Mutations in an antibody Fv modelled against a non-heme iron oxygenase ferredoxin subunit

Target, the ferredoxin subunit from Pseudomonadota: MTAEVSTAGKQWIQAIRADSLPIDDATRIEHKGACIAIFNLGGKFYATAGVCTHAHAFLSEGYIDGQTIECPLHQGLFHIPTGTPLSPPVTERLKTYETKVSDGYVHILVEGGE

Starting Fv: VH: QVQLVQSGAEVKKPGSSVKVSCKASGYTLTSHFLHWVRQAPGQGLEWIGYIDLSFDYTEYNQKFKDKATITADESTNTAYMELSSLRSEDTAVYYCARVSSRSGYWGQGTLVTVSS VL: DIQMTQSPSTLSASVGDRVTITCSASSSDIYVHWYQQKPGKAPKLLIYTTSKLKSGVPARFSGSGSGTEFTLTISSLQPDDFATYYCHQRKNFRLTFGQGTKVEVK

A model of the two together, with the target as the first chain:
């Protein structure tokens, strides 16, 4: 079976085993120098830029409440599914990534090559 | 399935050093901070420091800055803590722990006994 | 670093009792987490982010608080609940713990 190639120069990457990340938890991975945060919210997986847009802090170390992630350093809030900034000090949207679960793994749609 | 397995108990003389290992399985050490915490006999929990393997960065409780050295080996998914210039007061159970905002996975603990 | 002061240090209780343990912080704008520890075992997380119950922990455990004052409550103490309890905080990833509360048989 050939590797899956998505539209517009994007590609799916295999990130983590789905059962390695409990509900209401987060982890992070590195892909080509970029940090990506992965969240399990109620059994559905989401992925965002792994570093807060206001401060250089890992969002996977922050506080999850429903679909909201609070940055662990300056308490800025983001909506996880959309990356939307919800409160000061954050004002810039997080990059988000499409996800899917296939063959027991969470896959993330990233830019191919660039 | 996250598991942290520590090296066995150690008996040491004052003035010597000890290196405790902590092998992680079920996740990659670069995905989370790894903390070290000690507990002296009959006493509470005391934080020593953490390693952030992603940025090759360590942070210490000031009390332990000149006592403990935290390292890790990404290729073996194993963290280490070395204690130097051991004194009887360093007798404790030492834990490695993955402590986040919503989870806590702890090793089984390593008893380090310092006696003359 | 933020100091966590826990009270009482020891609490004698019977099965069925309502148990309340308090934790005071030297600074506000923190979340408090609660651990249970039994002799010879590593700590086990019960409550995270002040009031959220960890999966698999019985509903008789609850946490509350804000500002600098936090509580852990066991609504009806069970035999499995005799243990030592620690509050802790992780602001700026620097962990501090309360000194512990031993809950023992009356």
């Amino acid at each position: 079976m050939t590797a899956e190639v998505s539209t517009a120069g994007k590609q799916w990457i295999q990130a983590i085993r789905a059962d390695s990340l409990p509900i209401d938890d987060a982890t992070r991975i590195e892909h080509k120098g970029a940090c990506i945060a992965i969240f399990n919210l109620g059994g559905k997986f989401y992925a965002t830029a792994g570093v807060c847009t206001h401060a250089h802090a890992f969002l996977s170390e922050g506080y999850i409440d429903g679909q909201t992630i609070e940055c662990p350093l300056h308490q800025g809030l983001f909506h996880i599914p959309t990356g939307t900034p919800l409160s000061p000090p954050v004002t810039e949207r997080l990059k988000t990534y499409e996800t899917k679960v296939s063959d027991g793994y969470v896959h993330i749609l990233v830019e191919g090559g660039e | 399935q996250v598991q942290l397995v520590q090296s066995g108990a150690e008996v040491k003389k004052p003035g010597s050093s000890v290196k405790v290992s902590c092998k992680a399985s079920g996740y990659t050490l670069t995905s989370h901070f790894l903390h070290w915490v000690r507990q002296a006999p009959g006493q509470g929990l005391e934080w020593i420091g953490y390693i952030d393997l992603s940025f090759d960065y360590t942070e210490y409780n000031q009390k332990f800055k000149d006592k403990a050295t935290i390292t890790a080996d990404e290729s073996t998914n194993t963290a280490y803590m070395e204690l130097s210039s051991l004194r009887s007061e360093d007798t404790a159970v030492y834990y490695c722990a993955r402590v986040s905002s919503r989870s806590g996975y702890w090793g089984q603990g390593t008893l380090v006994t310092v006696s003359s | 670093d933020i100091q966590m002061t826990q009270s009482p240090s020891t609490l004698s209780a019977s099965v069925g009792d309502r148990v309340t343990i308090t934790c005071s912080a030297s600074s506000s704008d923190i979340y408090v987490h609660w651990y249970q520890q039994k002799p010879g075992k590593a700590p086990k997380l019960l409550i995270y982010t002040t009031s959220k119950l960890k999966s698999g922990v019985p509903a008789r455990f609850s946490g509350s608080g804000s500002g600098t004052e936090f509580t852990l409550t066991i609504s009806s103490l069970q035999p499995d609940d005799f243990a030592t309890y620690y509050c802790h905080q992780r602001k700026n990833f620097r962990l501090t713990f309360g000194q512990g509360t031993k809950v023992e048989v009356k």

The site comprises target residues P22 to R28, including the acidic D24 and D25; H56 to D65, including F58, Y63 and helical E61; and E70 to Q75. Antibody residues carry the prefix VH or VL, unprefixed residues are the target's, and numbering is sequential along each chain. All structures and binding effects are computed, not measured. Each mutant is compared with the parent sequence, the best design up to that point.

The mutant VH D52P/VL R90Y is expected to be a much weaker binder. In the parent, VH D52 in CDR-H2 forms a salt bridge with R28 and rests against F58, while VL R90 in CDR-L3 pairs with E61. Both charges are removed, and proline may also constrain the loop. The mutant cannot be placed reliably on the target, and the two effects cannot be separated.

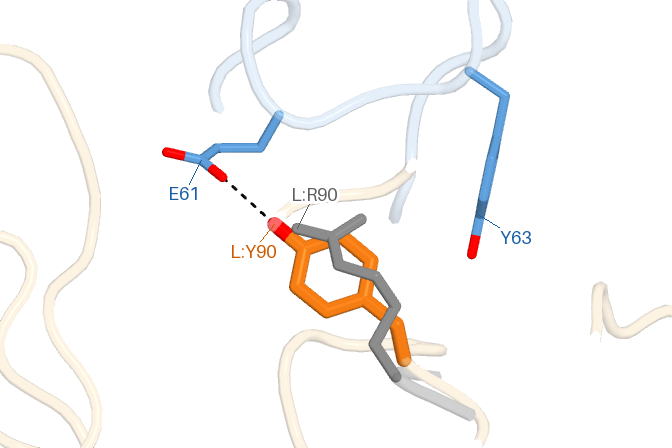
VL R90Y near E61 and Y63, with the old side chain gray, the new one orange and target residues blue. These views use one predicted model apiece and draw its polar contacts as dashes; the text goes by what most predictions agree on, which may be fewer bonds.

VH F33L is predicted to diminish binding sharply. The CDR-H1 phenylalanine lies against both F58 and E61. Leucine keeps the E61 packing and backbone hydrogen bond but no longer reaches F58, and VH S31 loses its contacts with R28. A broad ring may fill this space better than a branched chain.

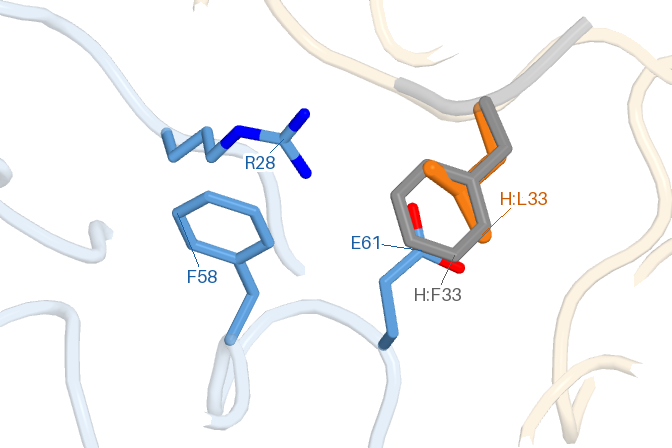
VH F33L with R28, F58 and E61.

VH F33Y/S101T is computed to be unfavorable. Tyrosine preserves the contacts with F58 and E61 and also touches R28. In CDR-H3, threonine retains serine's hydrogen bond to the G62 backbone and its packing on Y63. VH S31 no longer packs against R28, but the largely conserved contacts offer no clear explanation.

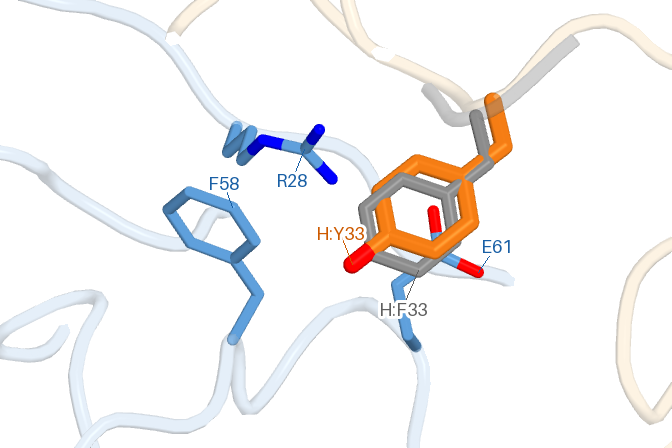
VH F33Y with R28, F58 and E61.

VH R102S/VL K91R is predicted to boost binding. VH R102 in CDR-H3 forms a salt bridge with D25 and reaches the S60 and G62 backbones. Serine instead lies against D24 and D25, hydrogen bonding to D25 and the I23 backbone, and VH S100 and S101 gain hydrogen bonds to the same stretch. In CDR-L3, VL K91 has no persistent contact, whereas arginine engages Y63 and pairs with E70. The smaller VH residue may let its loop settle against the acidic strand, although either mutation could account for the gain, which comes despite loss of the salt bridge between VH D52 and R28. This mutant becomes the parent sequence.

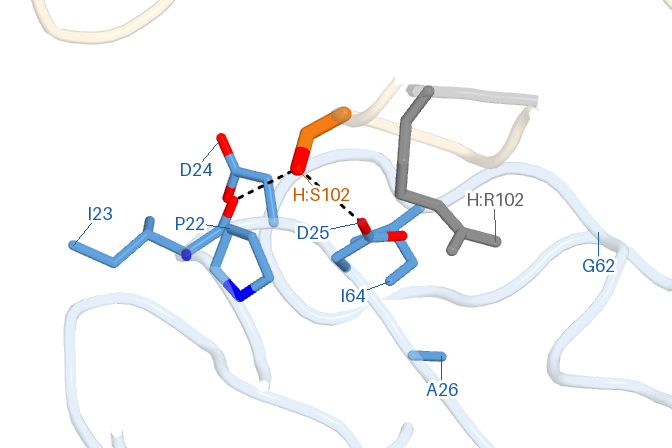
VH R102S with the P22 to A26 stretch, G62 and I64.

VH S100N/VL F93A is expected to be a weaker binder. Asparagine keeps the hydrogen bond to D25 and adds one to the A26 backbone, but neighboring VH S101 loses its bond to D24 and VH S102 its packing on D25. In CDR-L3, alanine gives up the phenylalanine's contacts with E61 and P72. Crowding in CDR-H3 and lost nonpolar surface are both plausible causes.

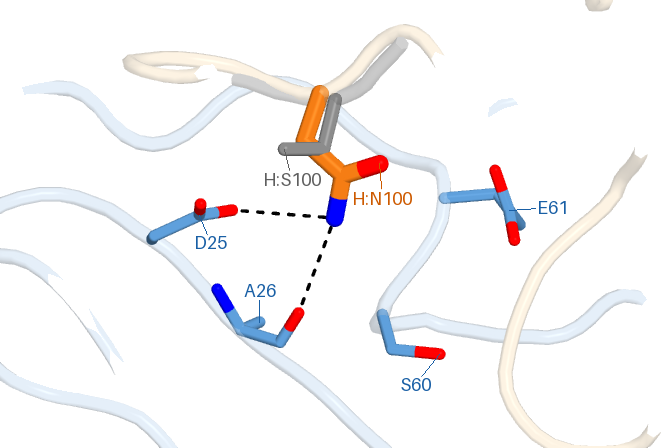
VH S100N with D25, A26, S60 and E61.

VH S54T leaves predicted binding essentially unchanged. Serine and threonine both rest against F58, so this CDR-H2 position appears to have room for a methyl group without profiting from it. The parent sequence is retained.

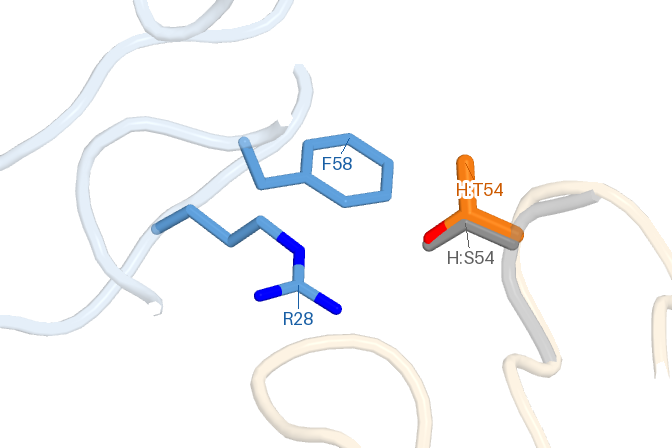
VH S54T with R28 and F58.

VH T30V/H32R, in CDR-H1, is computed to be strongly unfavorable. Valine preserves the backbone hydrogen bond to R28. Arginine trades histidine's hydrogen bond and packing with T27 for salt bridges to D25 and E61, but brings its positive charge close to R28. VH S101 and S102 also lose contacts with D25. Repulsion and competition with CDR-H3 may outweigh the new ion pairs, though the valine's share is unknown.

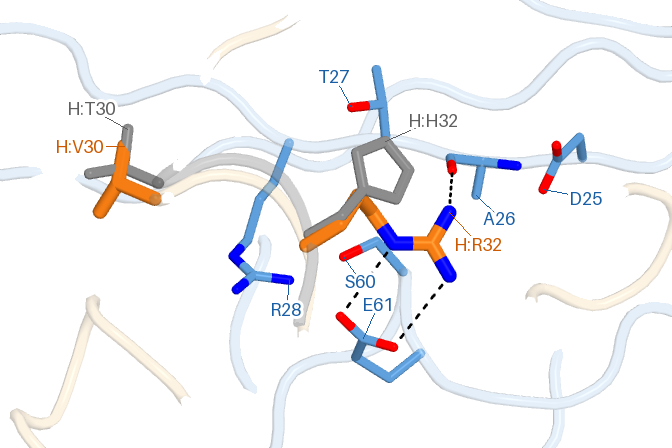
VH H32R and T30V with D25, T27, R28 and E61.

VH F55I is computed to be roughly neutral, and the parent stands. The CDR-H2 phenylalanine packs against F58, which isoleucine only grazes. VH F33 and S54 also lose their packing on F58, while VH D52 regains its salt bridge with R28. These changes may offset one another, and they suggest that lost F58 contact alone does not explain the VH F33L result.

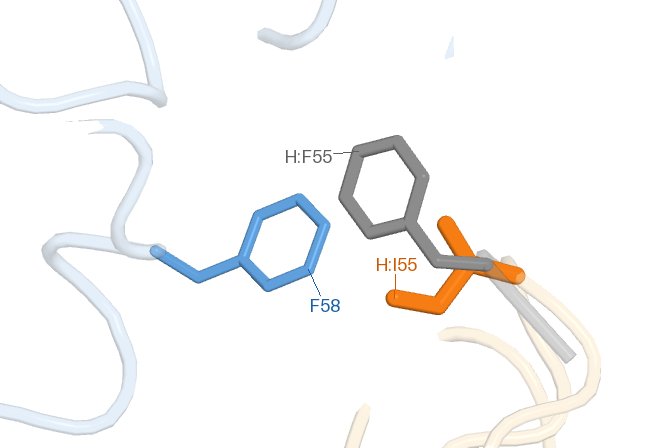
VH F55I with F58.

VH S31G/V99A is predicted to diminish binding. Glycine keeps the backbone hydrogen bond to R28, and alanine, like valine, makes only marginal contact with E61. VH S101 loses a hydrogen bond to the I64 backbone, while VL Y31 gains one to E70. Direct contacts explain little here, although trimming both side chains could loosen CDR-H1 and CDR-H3.

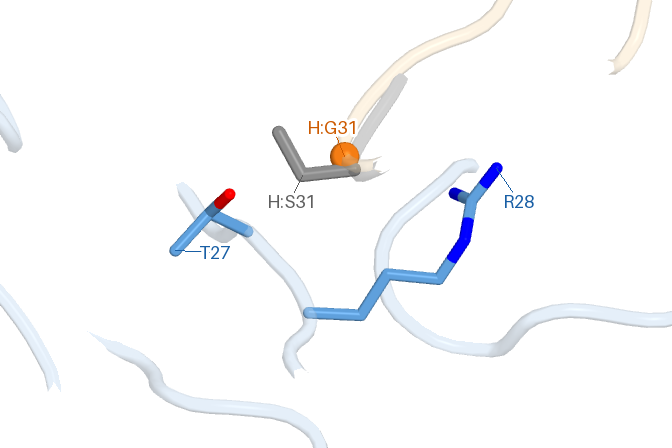
VH S31G with T27 and R28.

VL R90H is expected to give a weaker binder. Arginine donates hydrogen bonds to the backbones of E61 and G62 and lies against Y63. The shorter histidine engages only Y63, and VH S101 and S102 lose contacts with D24 and D25. Arginine's reach to the target backbone probably helps seat the whole Fv.

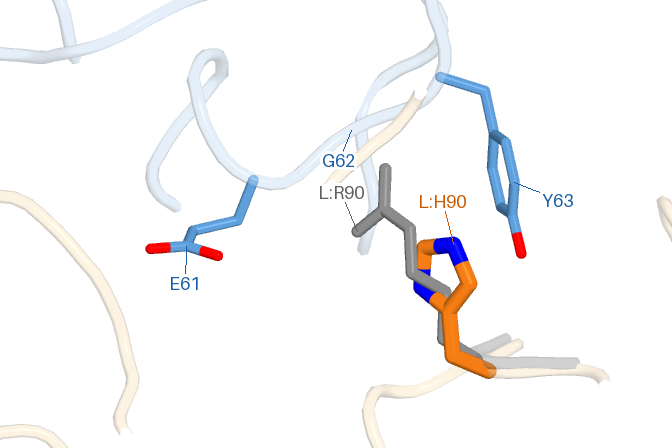
VL R90H with E61, G62 and Y63.

VH S100R is predicted to diminish binding severely. Serine hydrogen bonds to D25, whereas the arginine mutant yields no dependable model of the complex. A positive charge might seem suited to these acidic surroundings, but the long side chain probably does not fit.

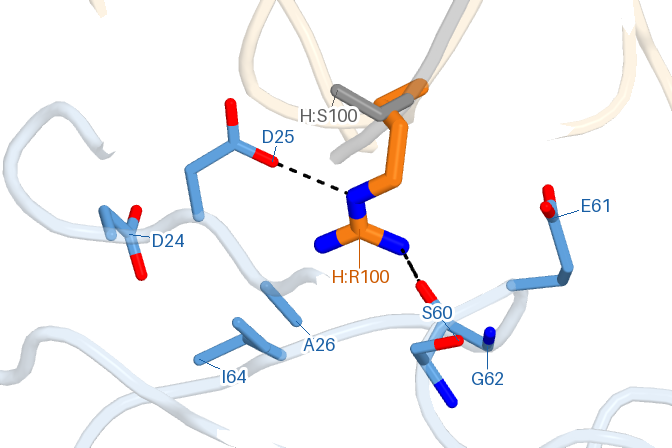
VH S100R with D24, D25, E61 and I64.

VH S100D/VL Y31W is computed to be highly unfavorable. The parent's serine bonds to D25 and its CDR-L1 tyrosine packs against Y63, but the mutant's binding mode is too uncertain to assign contacts. Aspartate would put a negative charge beside D25, and tryptophan adds bulk near Y63. Either could be responsible.

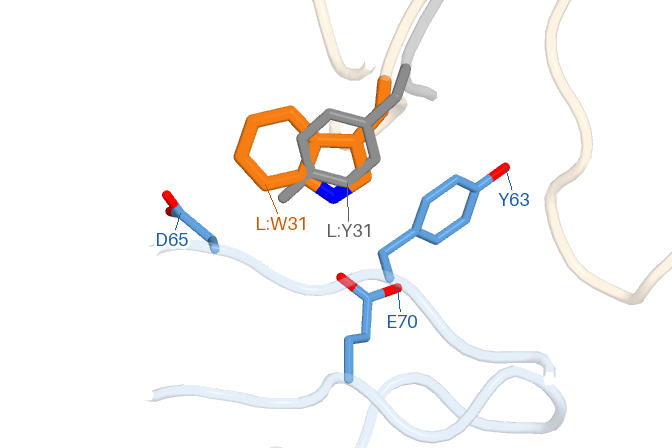
VL Y31W with Y63, D65 and E70.

VH S31G/S102F is expected to be a far weaker binder. Glycine again keeps the backbone bond to R28. Phenylalanine packs against D24 and D25 but lacks the hydroxyl that bonds to I23 and D25. The Fv shifts, VH S100 releases D25 and VH T30 releases R28, while VH R98 picks up a salt bridge with D25. A bulky nonpolar ring seems ill suited to this polar patch, although the glycine may contribute.

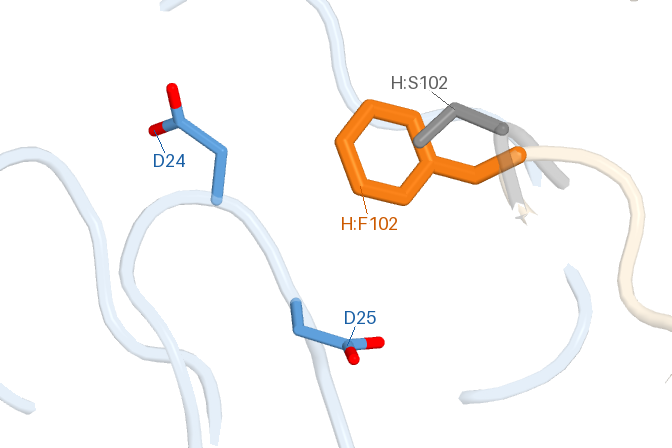
VH S102F with D24 and D25, the parent superimposed on the mutant's pose.

VH S31N has little predicted effect on binding. Asparagine keeps serine's backbone hydrogen bond to R28, adds a bond to that residue's backbone and packs against it. The extra contacts bring no evident benefit, perhaps because they only replace interactions with water, and the mutation is not carried forward.

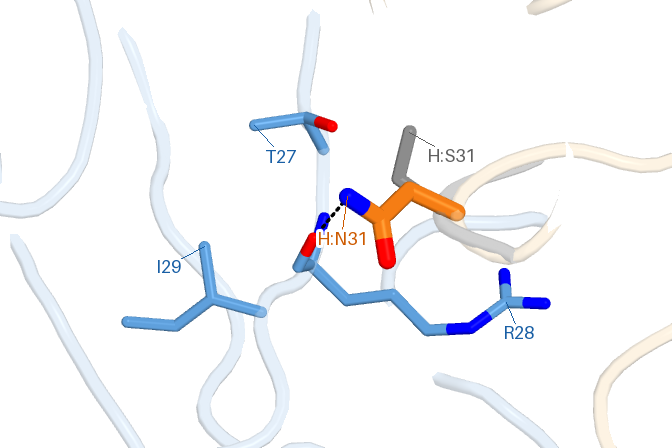
VH S31N with T27, R28 and I29.

VL F93L is predicted to boost binding. Leucine packs against E61 and P72 just as phenylalanine does, and adjacent VL N92 gains a hydrogen bond to Q75. A more compact hydrophobic side chain may let CDR-L3 approach more closely while still covering the proline. The mutation is retained.

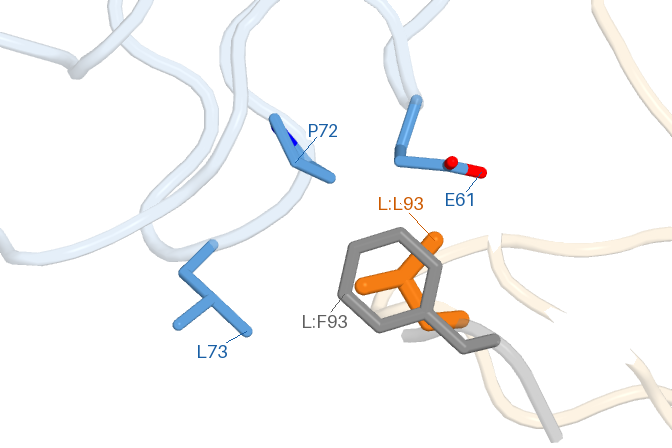
VL F93L with E61, P72 and L73.

The best design overall combines VH R102S with VL K91R/F93L. Its interface is modelled with confidence, and it is expected to be a much stronger binder than the starting Fv.

Final Fv: VH: QVQLVQSGAEVKKPGSSVKVSCKASGYTLTSHFLHWVRQAPGQGLEWIGYIDLSFDYTEYNQKFKDKATITADESTNTAYMELSSLRSEDTAVYYCARVSSSSGYWGQGTLVTVSS VL: DIQMTQSPSTLSASVGDRVTITCSASSSDIYVHWYQQKPGKAPKLLIYTTSKLKSGVPARFSGSGSGTEFTLTISSLQPDDFATYYCHQRRNLRLTFGQGTKVEVK

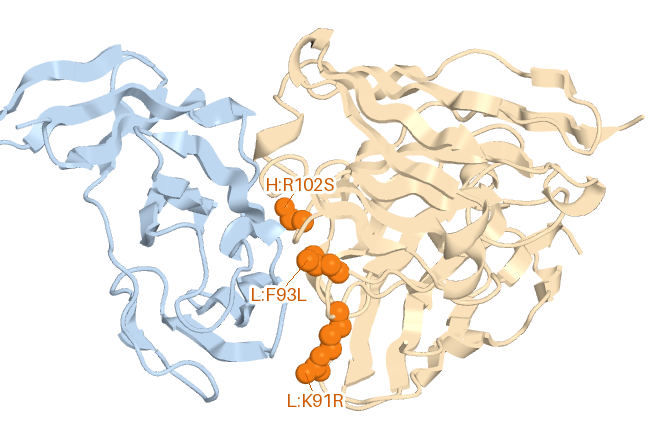
The final complex, with the target pale blue, the Fv pale orange and side chains that differ from the start as orange spheres.

Against this target, the predictions favor small hydroxyl-bearing residues opposite I23 to D25, where VH S100 to S103 hydrogen bond to D25 and the nearby backbone. They favor phenylalanine at VH 33, against F58 and E61, and arginine at VL 90, reaching the E61 and G62 backbones. Leucine at VL 93 covers P72, with VL N92 bonding to Q75. Arginine at VL 91 contacts Y63 and Q75 in the final model, though its benefit is not separated from that of VH R102S. VH 31, 54 and 55 tolerate asparagine, threonine and isoleucine, respectively.

The predictions disfavor leucine at VH 33, histidine at VL 90 and arginine at VH 100. Mutants carrying several changes also caution against other enlargements at VH 100, a bulky ring at VH 102, arginine at VH 32 near R28, and alanine at VL 93. Although the site is acidic, close fit and well-placed hydrogen bonds appear to count for more in the models than added positive charge.